Researcher: The target is a DUF4242 domain-containing protein from Rhodobacterales: MARKTYIAIHTYMSDEAKKQMLTTPYEEDKQTDVEWEERWTFDKCKCVEAWMGNDDFFFCHWEAEDEQDIHNALELNGLDQFCVTACYRIHSHIDTEALTGETRSYPPWKD

The starting nanobody, numbered sequentially along its chain, is: QVQLVESGGGLVQPGRSLRLSCAASGYISYMMRMAWYRQAPGKQRELVASIVIDSITEYADSVKGRFTISRDNGKNTVYLQMNSLKPEDTAVYYCNVQGDKYWGQGTQVTVSS

In silico complex, binder last:
């Protein structure tokens, strides 16, 4: 099934959850970006980018066959214990570092 | 890439205990869900216990109070302490990380007189 583009907003459930997620008690648990990619790659979905500040939320770019595949992946990695996640389907995207010369396509006004 | 190796299965009498171990090679995050599943002949594989971090645990109703899952994050190892074993606990027990991604080969547990 073709994959769709989503932006996921992950909101920490509490200050404790935020601290647990942003700090690790074990140095050996610090992961490389390659290990992070493997951890977030599944049969039907992949997290391809994450944007994390120090606010009470962060954003991820997912490619997935369906929104439920994203929620399943989060549960398998335990993130559902720390964050509430809302996923938003993205129909149009522009990246000025990867221009194609194609005419802009806008999202449908209604699903 | 993660490989999982289970150990500690065997034949035991009802009422006895076993401790299963699962050693992981490769990267295991402290936050990854690690789990034990089991499959008896003719039945679907079922969750027995899971753990996130070292403290967020879930147990099947049939094993609550008898089984304890634990995790040694310093050695990438998850354990299942199985006390007060019953014949209905007879199954192949599988170590699992990240659900559909990483499974061990399984270890047989047989509880019989």
């Amino acid at each position: 099934m073709a994959r769709k583009t989503y932006i996921a907003i992950h909101t920490y459930m509490s200050d404790e959850a935020k601290k647990q997620m942003l700090t690790t008690p074990y140095e050996e648990d610090k992961q490389t970006d390659v290990e992070w990619e493997e951890r977030w790659t599944f049969d039907k979905c992949k997290c391809v980018e994450a944007w994390m500040g120090n606010d009470d939320f962060f954003f991820c770019h997912w490619e997935a066959e369906d929104e439920q595949d994203i929620h399943n992946a989060l549960e398998l990695n335990g993130l559902d214990q720390f964050c509430v996640t809302a996923c938003y389907r993205i129909h149009s995207h522009i990246d000025t570092e990867a221009l194609t010369g194609e005419t802009r396509s806008y999202p449908p006004w209604k699903d | 890439q993660v490989q999982l190796v289970e150990s500690g299965g065997g034949l035991v009498q009802p009422g006895r205990s076993l401790r299963l171990s699962c050693a992981a090679s490769g990267y295991i995050s402290y936050m990854m869900r690690m789990a034990w599943y089991r499959q008896a002949p003719g039945k679907q594989r079922e969750l027995v216990a899971s753990i996130v971090i070292d403290s967020i645990t879930e147990y099947a109703d049939s094993v609550k109070g008898r089984f304890t899952i634990s995790r040694d994050n310093g050695k990438n190892t998850v354990y299942l302490q199985m006390n007060s074993l019953k014949p209905e606990d007879t199954a192949v027990y599988y170590c699992n990380v990240q659900g559909d991604k990483y499974w061990g080969q399984g270890t047989q547990v047989t509880v019989s007189s």

Modeller: All structures and outcomes here are computed predictions, with nothing measured in an assay.

Researcher: What do the binder substitutions Met32Phe and Val52Asp do in the first trial?

Modeller: Met32 in CDR1 rests against the target's Arg39, and Val52 in CDR2 against its Gly78 and Phe82. The variant ranks lower than the start, which remains the template. It has no reliable bound arrangement. A carboxylate beside Phe82 may be costly to bury, though the bulkier ring at 32 could also interfere.

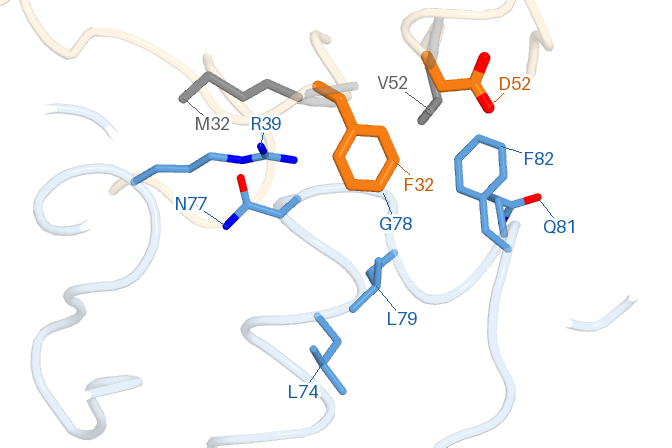
Met32Phe and Val52Asp laid onto the template's pose near target Arg39, Gly78 and Phe82, with old side chains gray, new ones orange and target residues blue. Throughout, dashed lines are the polar contacts of just the one model drawn; the description keeps to bonds found in a majority of the models.

Researcher: What about Ile28Tyr with Gly99Leu?

Modeller: Ile28 in CDR1 grazes target Asp29, and Gly99 in CDR3 grazes target Leu76. The pair is expected to reduce affinity. Its placement is uncertain, so I can only infer that one or both larger side chains fit poorly.

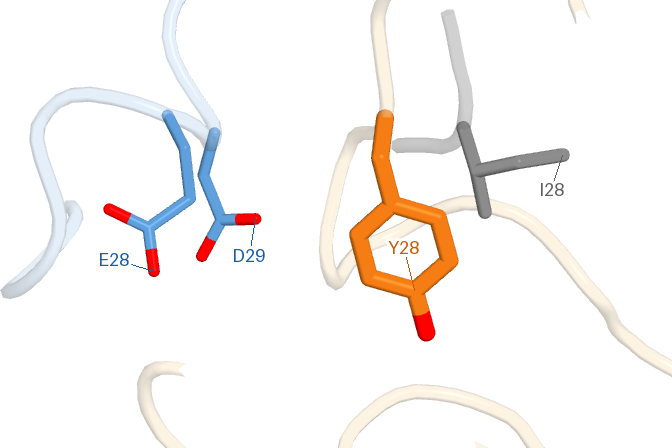
Ile28Tyr beside target Glu28 and Asp29.

Researcher: And Tyr27Thr with Lys101Arg?

Modeller: Tyr27 in CDR1 hydrogen-bonds to the backbone of target Asp29 and lies against Gln31 and Glu35. Lys101 in CDR3 bonds to the target backbone at Glu38 and Thr41 and touches Phe42. This ranks lower, without a dependable pose. Threonine may fall short of tyrosine's partners, or arginine's broad tip may not suit lysine's site.

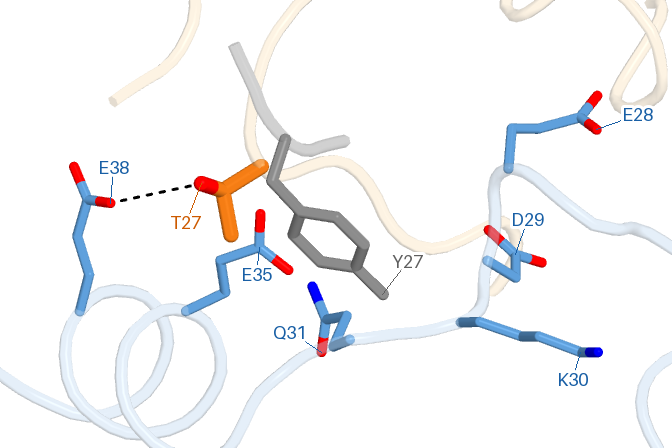
Tyr27Thr near target Asp29, Gln31 and Glu35.

Researcher: How do Ile56Val and Asp100Ser fare?

Modeller: Ile56 in CDR2 contacts target Gln81 and Phe82, while Asp100 in CDR3 brushes target Phe42 and Leu76. They are expected to reduce affinity. Both side chains shrink and a charge disappears, but no trustworthy complex emerges to show what matters.

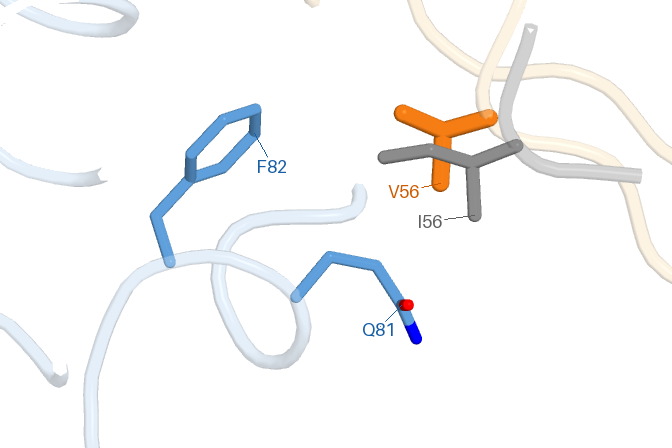
Ile56Val beside target Gln81 and Phe82.

Researcher: What happens with Met31Gly and Asp100Glu?

Modeller: Met31 in CDR1 nestles against the target's Met21 and Phe82, whereas Asp100 only skims its Phe42 and Leu76. The design ranks lower and cannot be placed with confidence. Glycine removes a contacting side chain and may loosen the loop, although the longer acid could contribute.

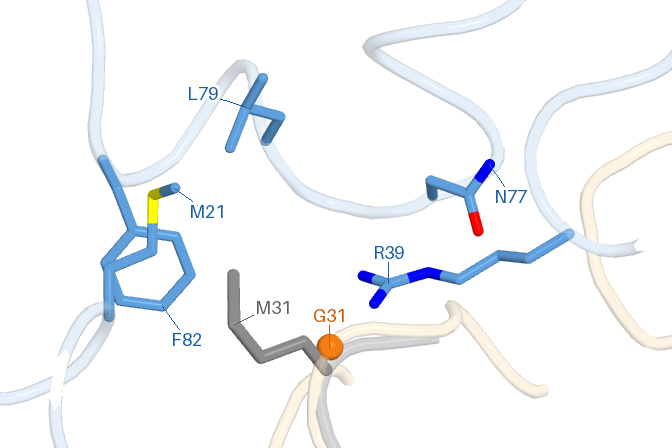
Met31Gly laid onto the template's pose near target Met21, Arg39 and Phe82.

Researcher: And Tyr30Arg with Lys101Arg?

Modeller: Tyr30 in CDR1 lies along target Pro25, Tyr26 and Asp29, its backbone bonding to Asp29. Lys101 engages the target backbone at Glu38 and Thr41. This pair is expected to reduce affinity, and its contacts are unresolved. Arginine may replace the ring's packing poorly, but Lys101Arg is now common to two lower-ranked variants.

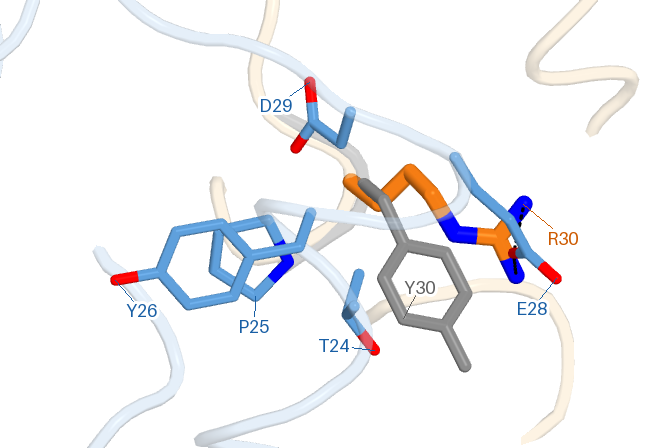
Tyr30Arg near target Pro25, Tyr26 and Asp29.

Researcher: What do Tyr27Asn and Gln98Asn give?

Modeller: Tyr27 meets target Asp29, Gln31 and Glu35. Gln98 in CDR3 hydrogen-bonds to target Asn77 and the Arg39 backbone. The variant ranks higher and becomes the template.

Asn27 hydrogen-bonds to target Gln31, Glu38 and the Glu35 backbone. Asn98 keeps the Asn77 bond and packs against target Phe42 and Asn77, though it lets go of Arg39. Binder Ser29 also loses packing with Arg39, and binder Arg33 a backbone bond to target Leu76. A neutral amide that donates hydrogen bonds plausibly suits the acidic patch around position 27, but either substitution could drive the gain.

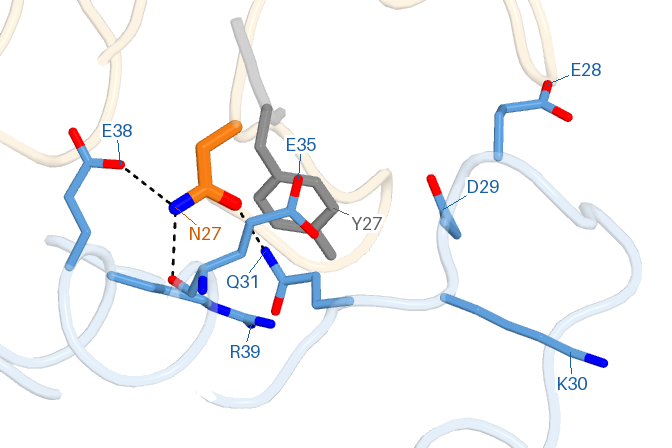
Tyr27Asn among target Gln31, Glu35 and Glu38.

Researcher: On that template, what about Val52Pro and Tyr102Phe?

Modeller: Val52 now sits against target Gln81 and Phe82, and Tyr102 in CDR3 hydrogen-bonds to target Glu38. The result ranks far lower, with no credible pose. Proline may distort CDR2, while phenylalanine lacks the bonding hydroxyl; this trial cannot separate the effects.

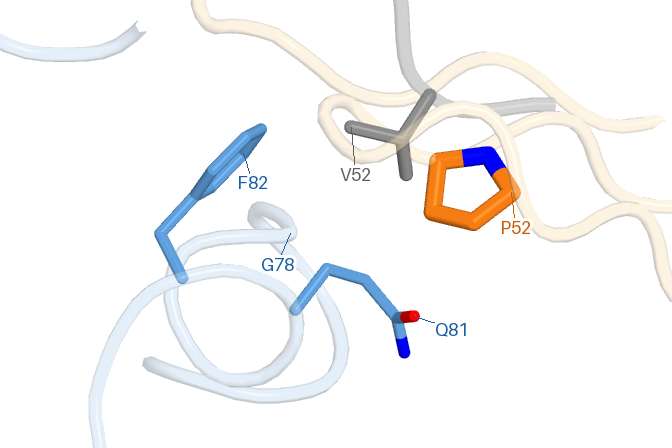
Val52Pro laid onto the template's pose near target Gly78, Gln81 and Phe82.

Researcher: And Ile28Tyr with Ser29Thr?

Modeller: Both CDR1 residues lightly touch target Asp29, and Ser29 also brushes target Gln31 and Arg39. The substitutions are expected to reduce affinity. Tyr28 stays peripheral, while Thr29 packs against Asp29 and Gln31 and bonds to Arg39. Those local gains don't explain the result, though binder Asn98 losing its hydrogen bond to target Asn77 might contribute.

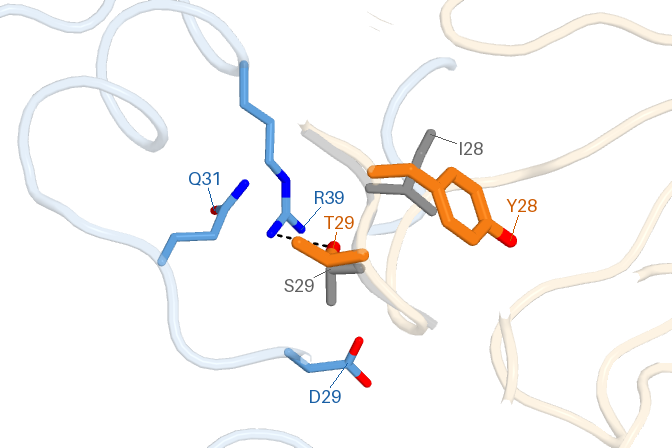
Ser29Thr and Ile28Tyr near target Asp29, Gln31 and Arg39.

Researcher: How about Asn27Thr with Ser29Phe?

Modeller: Asn27 bonds to the target's Gln31, Glu35 and Glu38, while Ser29 makes only glancing contact with its Asp29, Gln31 and Arg39. This ranks lower. Thr27 merely rests on Glu35, and Phe29 lies against Asp29, Gln31 and Glu35. The added packing probably cannot repay the lost hydrogen bonds.

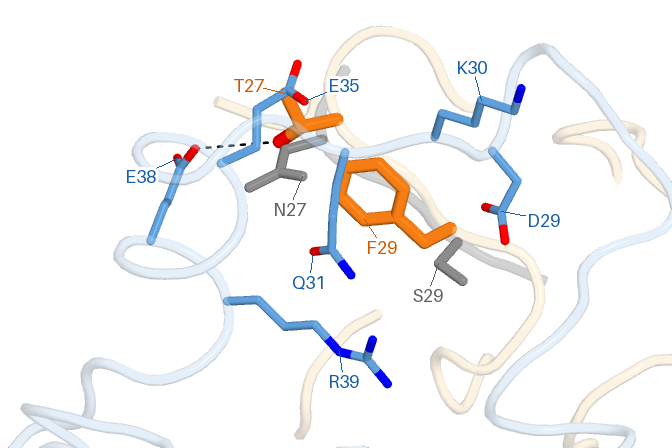
Asn27Thr and Ser29Phe near target Asp29, Gln31, Glu35 and Glu38.

Researcher: What comes of Met31Val and Arg33Asn?

Modeller: Met31 contacts target Gln20, Met21 and Phe82. Arg33 in CDR1 forms a salt bridge with target Asp80, touches Leu76 and bonds to the backbones of Glu75 and Asn77. The pair is expected to reduce affinity sharply, and no clear pose emerges. Short, neutral asparagine cannot make that salt bridge, a likely cost, and branched valine may also fit poorly.

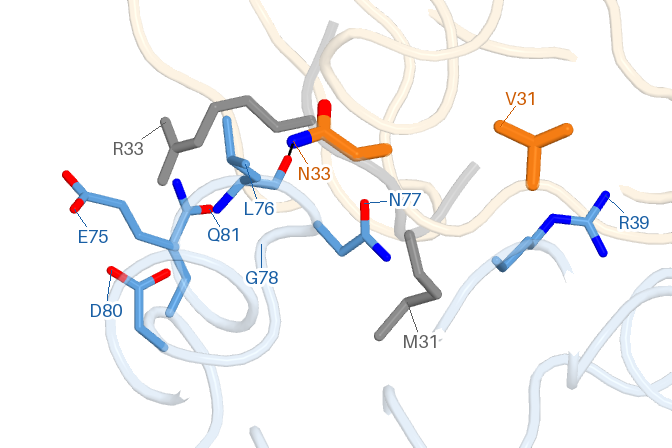
Arg33Asn and Met31Val near target Arg39, Glu75, Leu76 and Asp80.

Researcher: And Ile28Val with Met31Asn?

Modeller: Ile28 hardly reaches target Asp29, while Met31 packs against target Gln20, Met21 and Phe82. This variant ranks far higher and is the new template.

Asn31 keeps the Phe82 contact and hydrogen-bonds to target Arg39 and the backbones of Gln20 and Met21. Val28 only grazes target Glu28 and Asp29. Nearby, binder Tyr30 gains packing and a hydrogen bond with Gln20, and binder Ser29 settles against Asp29, although binder Ile56 leaves Phe82. The amide seems to satisfy polar groups that methionine only covered, but its effect is not isolated from that of Ile28Val.

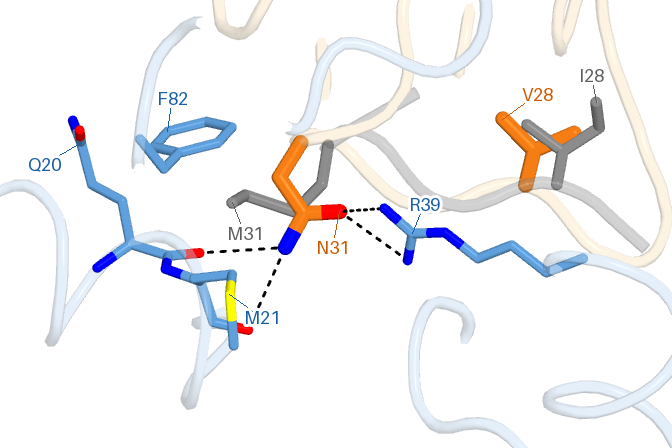
Met31Asn and Ile28Val with target Gln20, Met21, Arg39 and Phe82.

Researcher: From there, what do Ile53Leu and Tyr102Phe do?

Modeller: Ile53 in CDR2 touches target Gln20 and Phe82, and Tyr102 both packs against and bonds to target Glu38. The ranking is essentially unchanged, so the template stays. Leu53 and Phe102 preserve the packing, without the hydroxyl's bond. Binder Tyr30 loses contacts with target Gln20 and Thr23, while binder Ser29, Asn73 and Asp100 gain others. The hydroxyl looks dispensable here, which casts suspicion on proline in the earlier Val52Pro pairing.

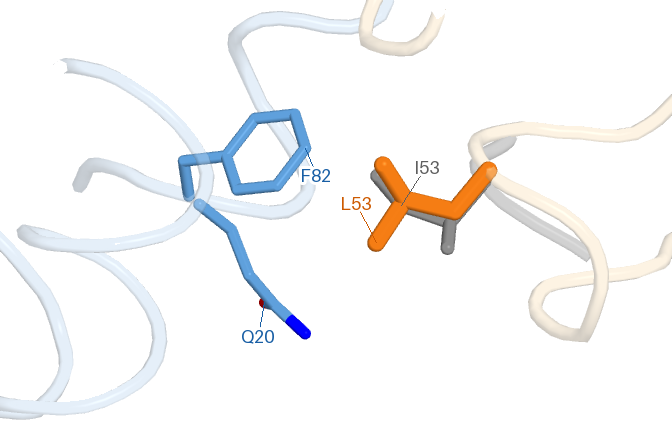
Ile53Leu beside target Gln20 and Phe82.

Researcher: What about Arg33Leu and Tyr102Ala?

Modeller: Arg33 pairs with target Asp80 and holds the stretch from Glu75 to Asn77, while Tyr102 meets target Glu38. The design ranks far lower and has no reliable placement. As with Arg33Asn, losing the salt bridge is a plausible cause, though removing the ring at 102 may add to it.

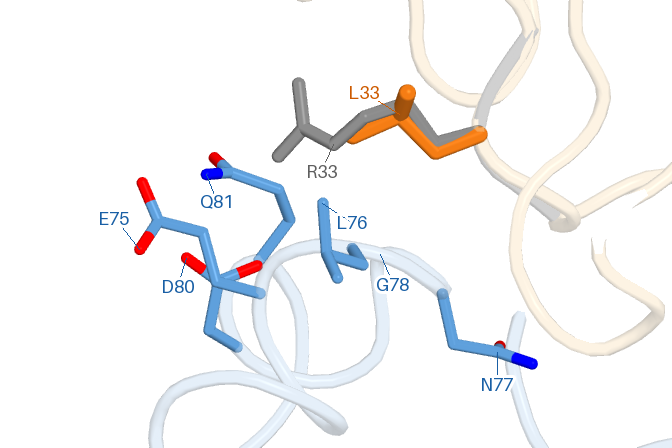
Arg33Leu laid onto the template's pose near target Glu75, Leu76, Asn77 and Asp80.

Researcher: And Asn27Asp with Ile56Tyr?

Modeller: Asn27 hydrogen-bonds to target Gln31, Glu38 and the Glu35 backbone, and Ile56 leans on target Gln81. These substitutions are expected to reduce affinity. Tyr56 still touches Gln81, but Asp27 loses the hydrogen bonds and brings a negative charge close to both glutamates. Since aspartate is shaped much like asparagine, repulsion and the missing donor are the likelier explanation.

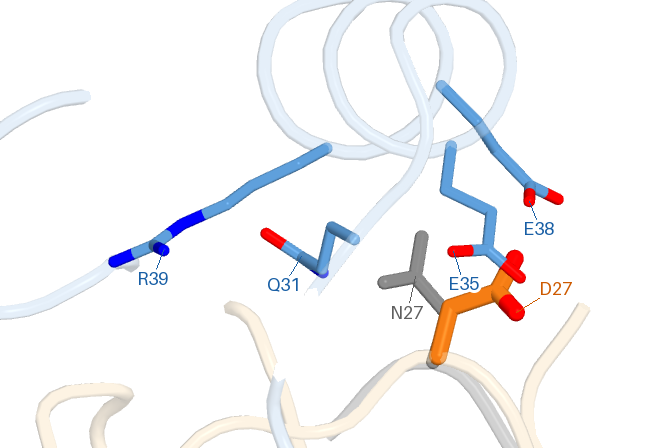
Asn27Asp near target Gln31, Glu35 and Glu38.

Researcher: How do Val28Leu and Tyr30Asp compare with the template?

Modeller: Val28 skims target Glu28 and Asp29. Tyr30 spreads over target Gln20, Thr24, Pro25 and Tyr26, bonds to the Gln20 and Thr23 backbones, and engages Asp29 through its own backbone. The pair is expected to reduce affinity greatly. With the pose unresolved, I can only suggest that a small acid cannot cover the surface the ring does.

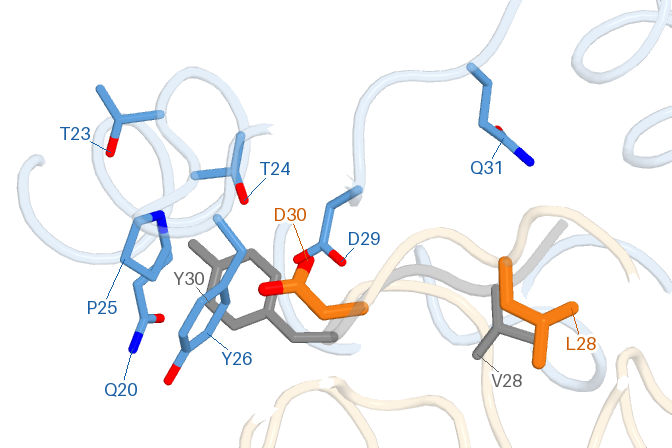
Tyr30Asp and Val28Leu near target Gln20, Pro25, Tyr26 and Asp29.

Researcher: What happens with Tyr30Thr and Asn98Leu?

Modeller: Tyr30 covers that same surface. Asn98 touches target Phe42 and, in this template, bonds to both Asn77 and the Arg39 backbone. The variant ranks far lower. Thr30 contacts target Tyr26 and bonds to Asp29 but gives up the rest, and Leu98 only packs against Asn77. Binder Asn31 also loses its bonds to target Gln20 and Met21, and binder Arg33 its packing with target Leu76. The ring may help position its neighbours, but the polar contacts lost at 98 could matter too.

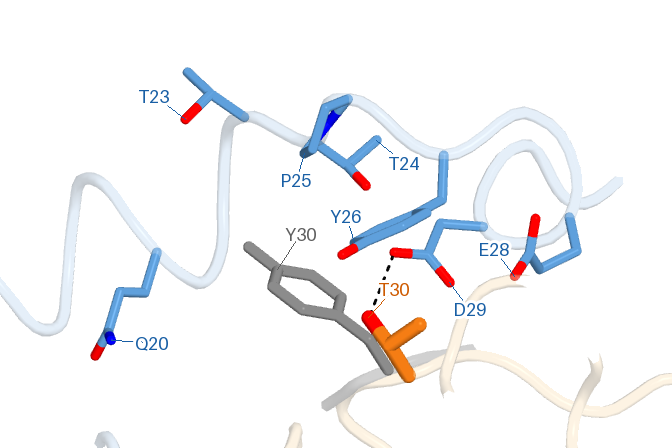
Tyr30Thr near target Gln20, Pro25, Tyr26 and Asp29.

Researcher: And Ile56Pro with Glu58Lys?

Modeller: Ile56 rests on target Gln81, while Glu58, also in CDR2, has no consistent partner. The design ranks about the same, and the template is kept. Pro56 loses steady contact, binder Thr57 takes over at Gln81, and Lys58 just reaches target Glu75. Binder Tyr30 also loses its packing with target Gln20. This edge of the interface appears able to rearrange at little cost.

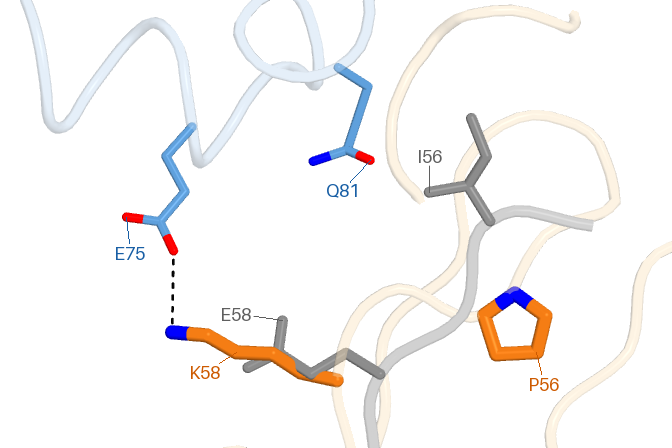
Ile56Pro and Glu58Lys near target Glu75 and Gln81.

Researcher: Which design is best overall?

Modeller: The one carrying Tyr27Asn, Ile28Val, Met31Asn and Gln98Asn. It ranks far higher than the start, and its interface is predicted with moderate confidence. Its sequence is: QVQLVESGGGLVQPGRSLRLSCAASGNVSYNMRMAWYRQAPGKQRELVASIVIDSITEYADSVKGRFTISRDNGKNTVYLQMNSLKPEDTAVYYCNVNGDKYWGQGTQVTVSS

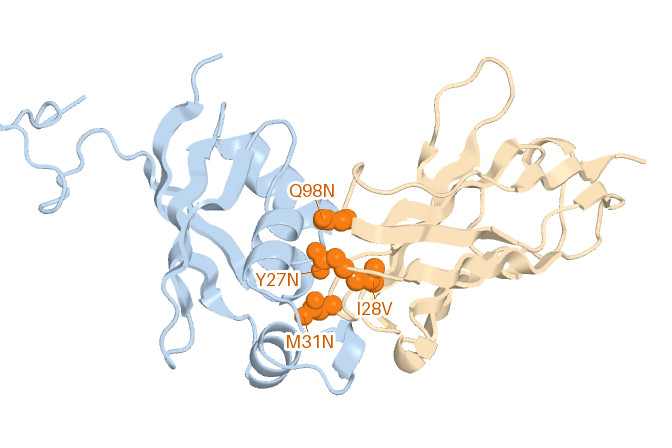
The whole final complex, with the target pale blue, the binder pale orange and side chains that differ from the start as orange spheres.

Researcher: What does this target want from a binder?

Modeller: The predictions favor an interface led by CDR1, although paired substitutions make each preference an inference. They favor asparagine at 27, donating hydrogen bonds around target Glu35 and Glu38, and at 31, reaching target Arg39 and the backbone of Gln20 and Met21. They also favor tyrosine at 30 across the target's Thr23 to Tyr26 loop, and arginine at 33 opposite its Asp80.

In CDR3, they favor asparagine at 98 beside target Asn77, lysine over arginine at 101, and an aromatic ring at 102 against target Glu38. In CDR2, aliphatic side chains at 52 and 53 suit target Phe82. Binder positions 56 and 58 seem more adaptable, and valine is sufficient at 28.

The predictions argue against acids at 27, 30 or 52, proline at 52, extra bulk at 28, 29 or 99, shrinking Tyr30 and neutralizing Arg33. More packing alone is not expected to enhance affinity; the higher-ranked designs place short amides where the target offers hydrogen-bond partners.